The target, a redoxin domain-containing protein from an unclassified Flavobacterium, possibly a single domain of it: MKTIPKFSYKNTKGGFFTNENLKRGHATIFIYFNTECEYCNEEAQMIKENITNLKDVELIFVSFENPDKIKKFAQKKQLNIYDCIHFLSDSKVTFASTFDINNLPCLLLYDKNQNLIEQVKGQMKIETLIKK

The starting design, a 66-residue minibinder: MISRRVVREARRFLRSLGVDVDDDEDDAAVVLMALAAGLLTERSGIDVSPRSKRMLRSFRRELRRQ

Predicted starting complex, target first:
Amino acid sequence: MKTIPKFSYKNTKGGFFTNENLKRGHATIFIYFNTECEYCNEEAQMIKENITNLKDVELIFVSFENPDKIKKFAQKKQLNIYDCIHFLSDSKVTFASTFDINNLPCLLLYDKNQNLIEQVKGQMKIETLIKK
Amino acid sequence: MISRRVVREARRFLRSLGVDVDDDEDDAAVVLMALAAGLLTERSGIDVSPRSKRMLRSFRRELRRQ
Repeated sequence: MKTIPKFSYKNTKGGFFTNENLKRGHATIFIYFNTECEYCNEEAQMIKENITNLKDVELIFVSFENPDKIKKFAQKKQLNIYDCIHFLSDSKVTFASTFDINNLPCLLLYDKNQNLIEQVKGQMKIETLIKK
Repeated sequence: MISRRVVREARRFLRSLGVDVDDDEDDAAVVLMALAAGLLTERSGIDVSPRSKRMLRSFRRELRRQ
């Protein structure tokens, strides 16, 4: 059974986001993405429509792109206004090896005890993950 | 020793993908980053040009020589 590995990525809001910043007692979804992905428009809308069902879930968007590009994406999609949603830059391109994935986009769902429940390759509706 | 040509290609490739690479970043680290980013984009079904595929092979080959 895999737990959340140790990580440290630049927070687009400043500083670094690490394992110490994860909210205990909450499920965590890591979303490894790229700002050029058209899928992200539909996902952004779906998140906004379901935000009240996500209050006990931390959403962590990670991209290897530079922090400014990621920040502009978050602002354009209006996802930067939610406290439970974080945008991080994997500037050393290490996420894939650290989290043992090999593709984009990829979602990793960890439960409130930080155990890996599910890894989804490609696009997946957040609504489906919420029901778990 | 990492080839200067390969490092220049790796930096250019990373820049095209939106990755910031510090000017003082280790040459081997730059090539590794380029290979990692390139493989991720290739496996995601994002069409990568034949030139990009050749670059990824050269990055892998260069790292194996180290």

The site was made mostly of target loops, with the hydrophobic side chains of Y32, F64, V93, A96 and L104 alongside polar N66, K92, N102 and N103. The binder's second helix met this surface through M33, A36, A37, L40, R43 and S44, while the loop before it reached target F64, N66 and K92. All structures here were modelled, and every verdict on binding came from a computed rating of the interface, with nothing measured.

## Round 1: positions 32 and 47

L32→R + D47→R ranked higher than the start, and both edits were kept. On the second helix, L32 had made no lasting contact, whereas arginine donated hydrogen bonds to the backbone of target K92 and V93, a job that suits its long reach and polar tip. Loop position 47 stayed free of the target, so R32 was the likelier contributor, though it was not tested alone.

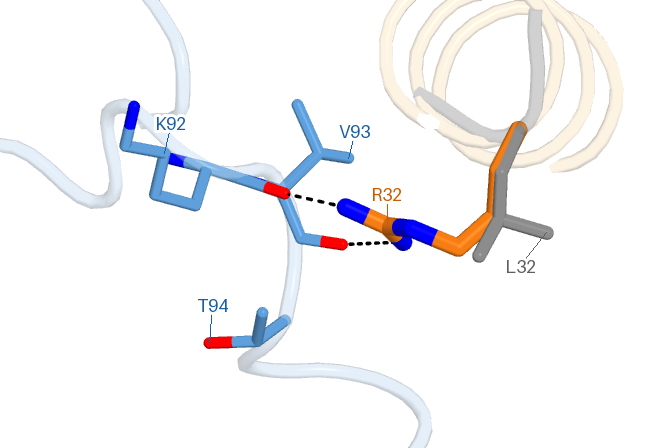
L32→R beside target K92, V93 and T94, with the old side chain in gray, the new one in orange and target residues in blue. In every panel, a dashed line is a polar contact in that particular model; the description keeps to bonds found in a majority of the models.

## Round 2: position 43

R43→A left the ranking about level and was not adopted. On the second helix, the arginine had touched target N102 and N103 and hydrogen-bonded to the N102 backbone. Alanine kept only the N103 contact, which suggested that the hydrogen bond was worth little.

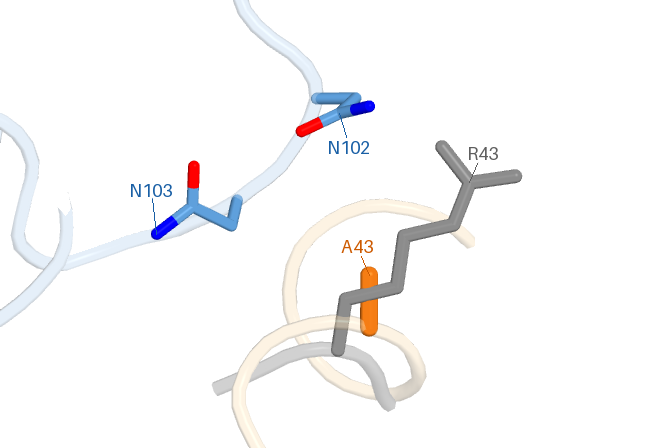
R43→A with target N102 and N103.

## Round 3: position 41

T41→L was expected to help, and it joined the best design so far. Threonine on the second helix had only grazed target F64, but the longer, nonpolar leucine rested against the ring. Better burial of F64 was a plausible cause, especially as binder L17 now met it too. Binder S44 also recovered its hydrogen bond to the target L104 backbone, and binder R47 formed a salt bridge with target E36.

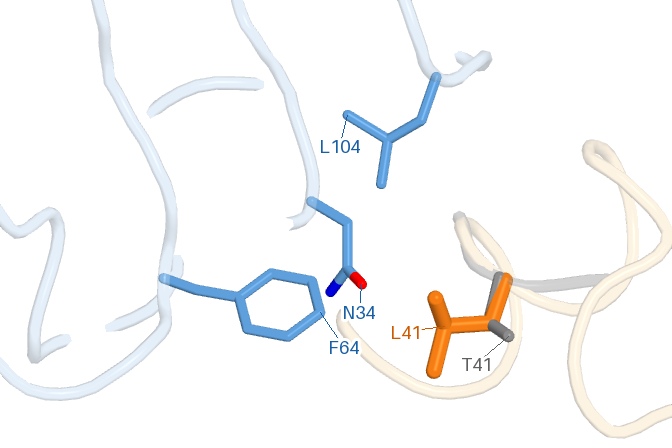
T41→L among target N34, F64 and L104.

## Round 4: positions 40 and 46

L40→I + I46→V made no real difference to the score, and neither edit was kept. Isoleucine at helix position 40 held on to target Y32, A96, N102 and N103 but lost F64 and L104. In the following loop, valine gave up a marginal contact with target E36. The patch around binder position 40 seemed to tolerate a differently branched side chain of equal size.

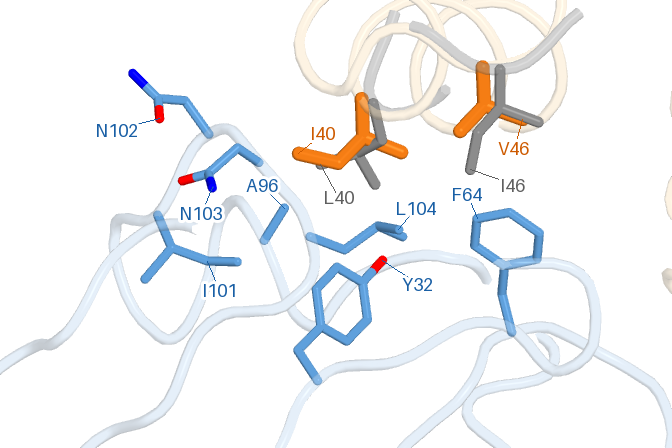
L40→I + I46→V with target residues including Y32, F64, A96 and L104.

## Round 5: positions 17, 23 and 39

L17→I + D23→P + L39→G was superior by the score and became the best design so far. Position 17, on the first helix, lay against target F64 before and after, while loop position 23 and helix position 39 had no stable contact in either form. Binder D22 even lost a salt bridge with target K92. The contacts did not explain the gain, and no single edit could be credited.

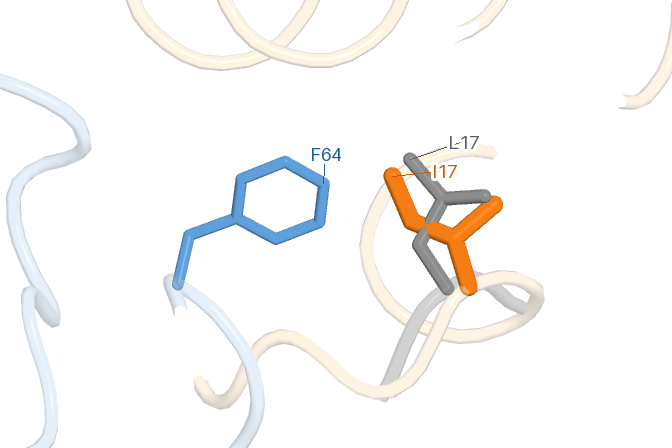
L17→I next to target F64.

## Round 6: position 37

A37→V ranked far lower and was dropped. Alanine on the second helix had sat against target F64. Valine touched target V93 as well, but binder R32 lost its hydrogen bonds to the backbone of target K92 and V93. The space probably fitted only a small side chain, so that extra bulk changed how the helix sat.

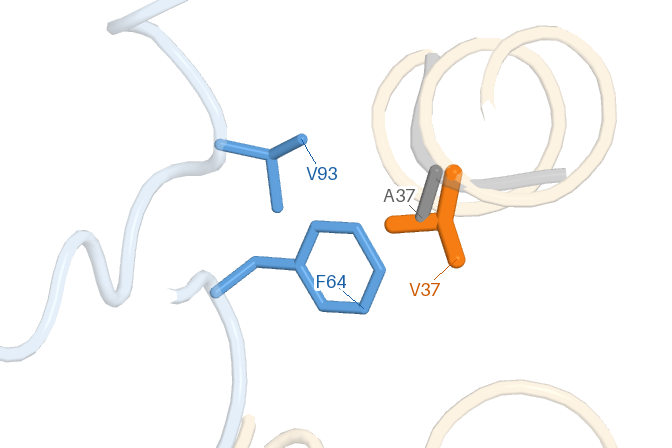
A37→V with target F64 and V93.

## Round 7: positions 17, 19 and 44

I17→F + V19→I + S44→A was expected to hurt badly, so the set was discarded. Both enlarged side chains still met target F64, and F17 made a backbone hydrogen bond with target N66, but binder G18 and D20 lost their hold on N66. Alanine at 44 stayed against target L104 without the hydroxyl needed to bond to its backbone, and binder R47 came near the like-charged target K69. Any of these disturbances could have contributed.

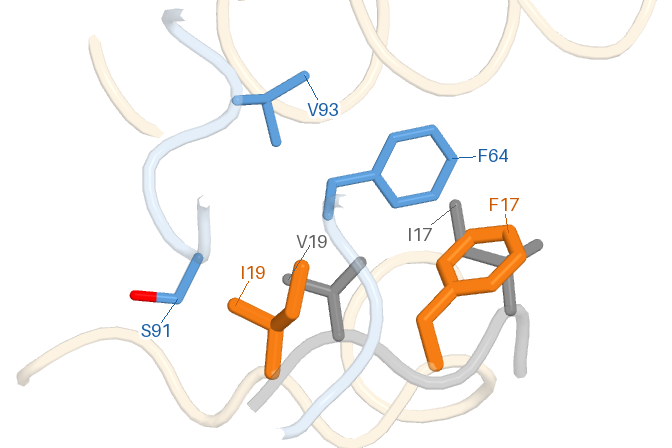
I17→F + V19→I near target F64, S91 and V93.

## Round 8: positions 37 and 47

With A37→L + R47→A, the design was far inferior by the score and was set aside. Like valine, leucine at 37 reached target V93 as well as F64, and binder R32 again lost its hydrogen bonds. Binder L40 also left F64. This fitted the idea of crowding at 37, although alanine at 47 removed the salt bridge with target E36 at the same time.

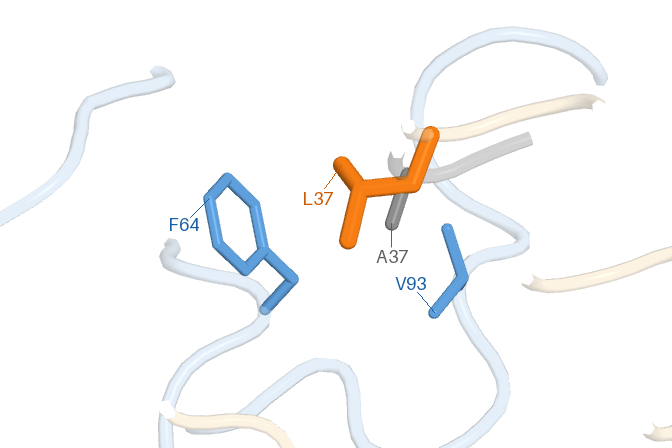
A37→L beside target F64 and V93.

## Round 9: positions 20, 37 and 43

D20→R + A37→E + R43→T ranked much lower and went no further. The original residues had contacted target N66, F64 and N102, respectively, but the variant could not be placed reliably, so its contacts were unknown. One possible cause was the cost of putting a charged glutamate in the tight, nonpolar space beside target F64.

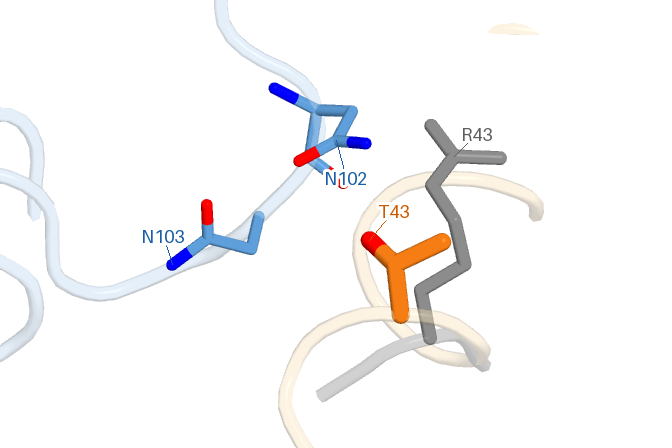
R43→T near target N102 and N103, with the variant laid onto the earlier design's pose.

## Round 10: position 4

R4→P scored about the same as the best design so far and was not kept. Neither residue engaged the target from this spot at the beginning of the first helix. Proline usually disrupts helices but is often tolerated in their first turn, which may have applied here.

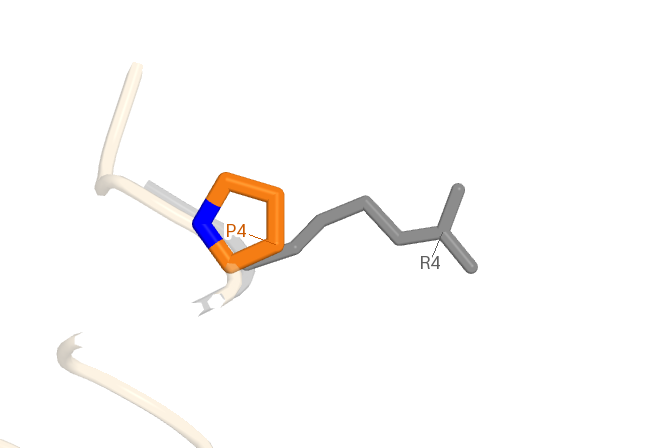
R4→P, with no target residue close enough to be drawn.

## Round 11: position 43

R43→Y ranked lower, so arginine stayed. Tyrosine leaned on target N103 in place of the hydrogen bond to the N102 backbone, and binder L40 lost touch with N102. New contacts from binder L41 and I46 to target N34 did not compensate. Since alanine had shed the same hydrogen bond harmlessly, the bulky ring was the more likely problem.

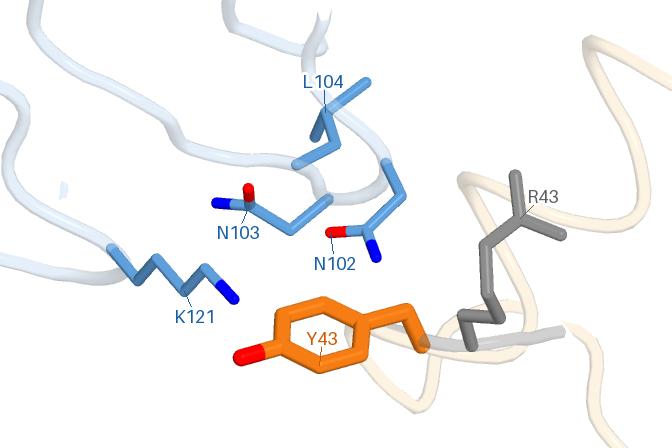
R43→Y with target N102, N103, L104 and K121.

## Round 12: positions 33, 36 and 40

M33→F + A36→K + L40→M was much inferior by the score and was rejected. All lay on the contact face of the second helix. F33 kept target K92 but lost V93, K36 brought a charged side chain to that nonpolar valine, and M40 traded target F64 and N102 for L104. Binder R32 and R47 also lost their polar links. Added bulk may have unseated the helix, but the blame could not be divided.

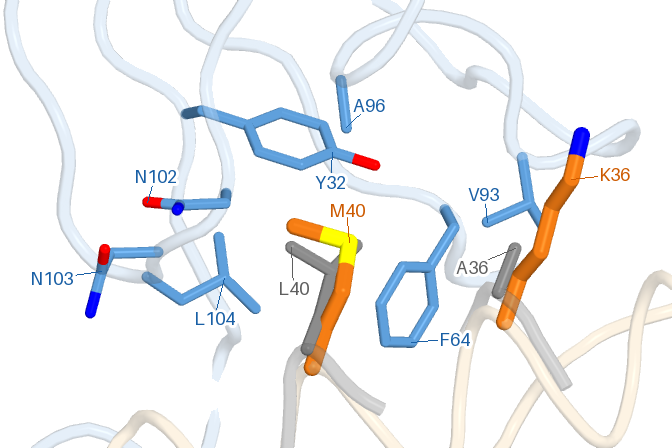
L40→M + A36→K with target residues including Y32, F64, V93 and A96.

## Round 13: positions 20, 32 and 47

D20→N + R32→P + R47→Y was expected to hurt greatly and was not carried forward. Asparagine preserved the loop's contact with target N66. Proline, however, gave up the hydrogen bonds to target K92 and V93, and tyrosine gave up the salt bridge to target E36. Lacking a backbone amide hydrogen, proline may also have distorted the second helix.

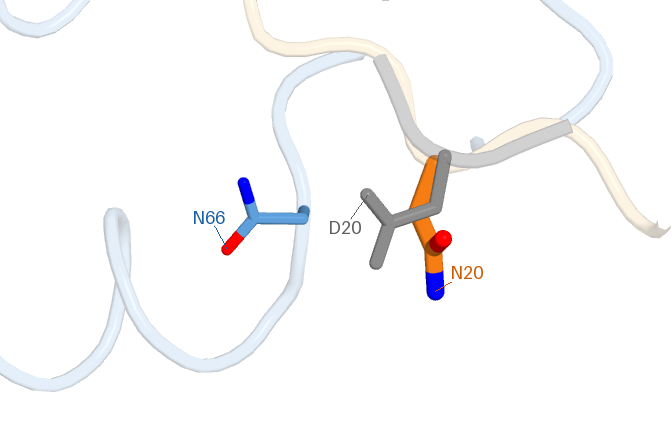
D20→N beside target N66.

## Round 14: position 40

On its own, L40→I ranked about level, and leucine remained. Isoleucine kept target Y32, F64 and A96 and exchanged N102 and N103 for L104, supporting the tolerance seen in round 4. Binder R32 lost its hydrogen bonds here without a clear penalty, so their loss alone probably did not explain the large drops in other rounds.

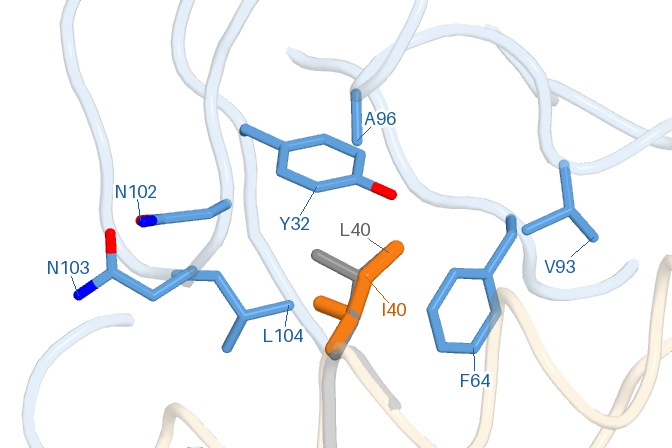
L40→I among target residues including Y32, F64, A96 and L104.

## Round 15: position 25

E25→K was inferior by the score and was dropped. The loop glutamate had formed a salt bridge with target K92, whereas lysine found no partner, and binder R32 lost its bonds to the same target loop. A negative charge apparently suited this position because it complemented K92, which a second lysine would tend to repel.

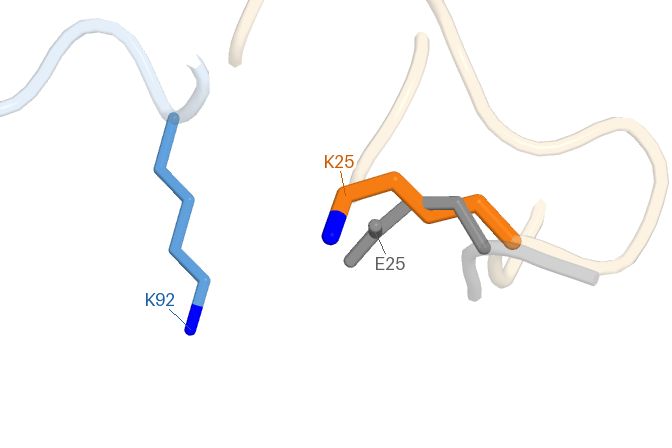
E25→K with target K92.

## Round 16: position 3

S3→R was expected neither to help nor to hurt, and serine was retained. Neither side chain made a lasting contact from the binder's N-terminal loop. Binder R32 lost its bond to the target V93 backbone, at no evident cost.

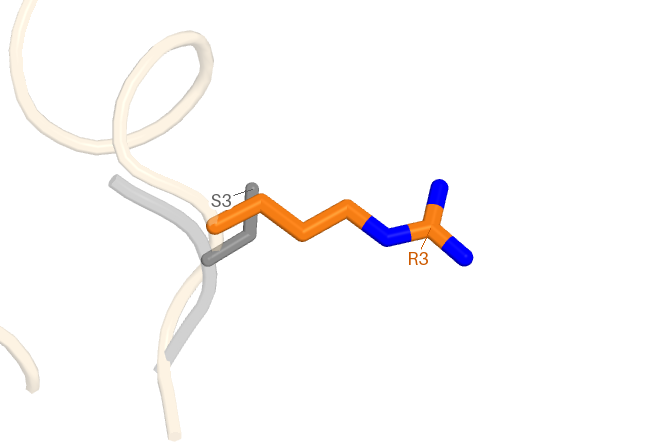
S3→R, with no target residue near enough to show.

## Round 17: positions 32, 40 and 41

R32→L + L40→I + L41→A ranked far lower and was discarded. Leucine at 32 could not replace arginine's hydrogen bonds to target K92 and V93, alanine at 41 no longer reached target F64, and binder R47 parted from target E36. I40 kept most of leucine's contacts and had been neutral alone, which pointed to the other two edits without separating them.

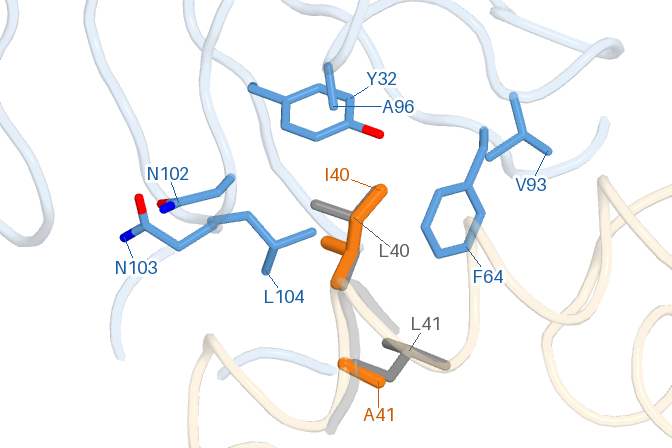
L40→I + L41→A with target residues including Y32, F64, A96 and L104.

## Round 18: position 41

L41→M came out about even by the score and was not adopted. Methionine lay against target F64 as leucine had, while binder I46 picked up target N34 and binder R47 approached the positive target K69. Position 41 appeared to need a nonpolar side chain long enough to reach the ring, with some freedom in shape.

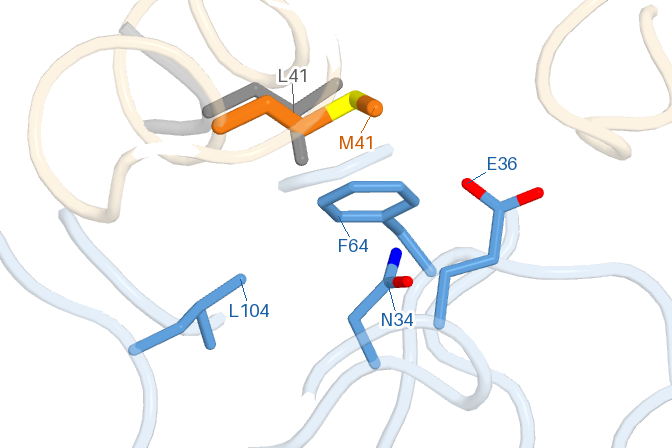
L41→M with target N34, E36, F64 and L104.

## The final design and what the target favors

The overall best design came from round 5 and ranked far higher than the start, with a confidently predicted interface. It carried L17→I + D23→P + L32→R + L39→G + T41→L + D47→R.

Its sequence: MISRRVVREARRFLRSIGVDVDPDEDDAAVVRMALAAGGLLERSGIRVSPRSKRMLRSFRRELRRQ

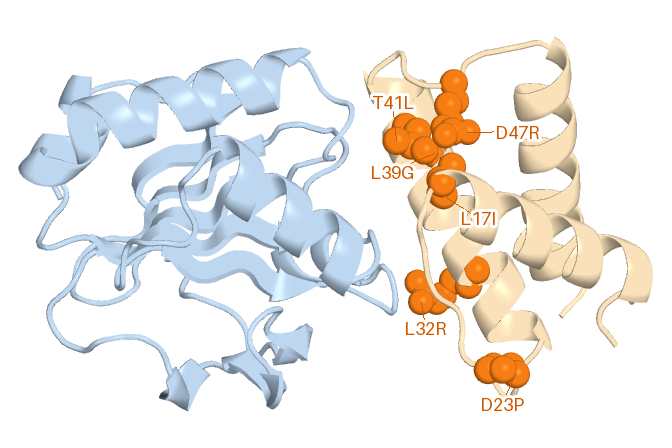
The whole final complex, with the target in pale blue, the binder in pale orange and side chains that differ from the start as orange spheres.

The predictions favored a binder that surrounded target F64 with nonpolar side chains, here I17, V19, A37, L40 and L41, while binder M33 and A36 covered target V93. Size mattered within this group. Position 37 fared best as alanine, position 40 accepted leucine or isoleucine, and position 41 accepted leucine or methionine.

Around that core, the favored design paired binder E25 with target K92 and binder R47 with target E36. It also made hydrogen bonds to the target backbone, from binder G18 to N66, R32 to K92 and V93, and S44 to L104. Among these polar positions, only 25 was edited alone, and it preferred the negative charge to the positive one. Binder position 43 accepted arginine or alanine.

The predictions argued against a larger residue at binder position 37, lysine at 25 and tyrosine at 43. With less certainty about the individual edits, they also disfavored combinations that added bulk at 33 and 36, enlarged 17 and 19 while removing the hydroxyl at 44, or replaced R32 while also giving up L41 or R47.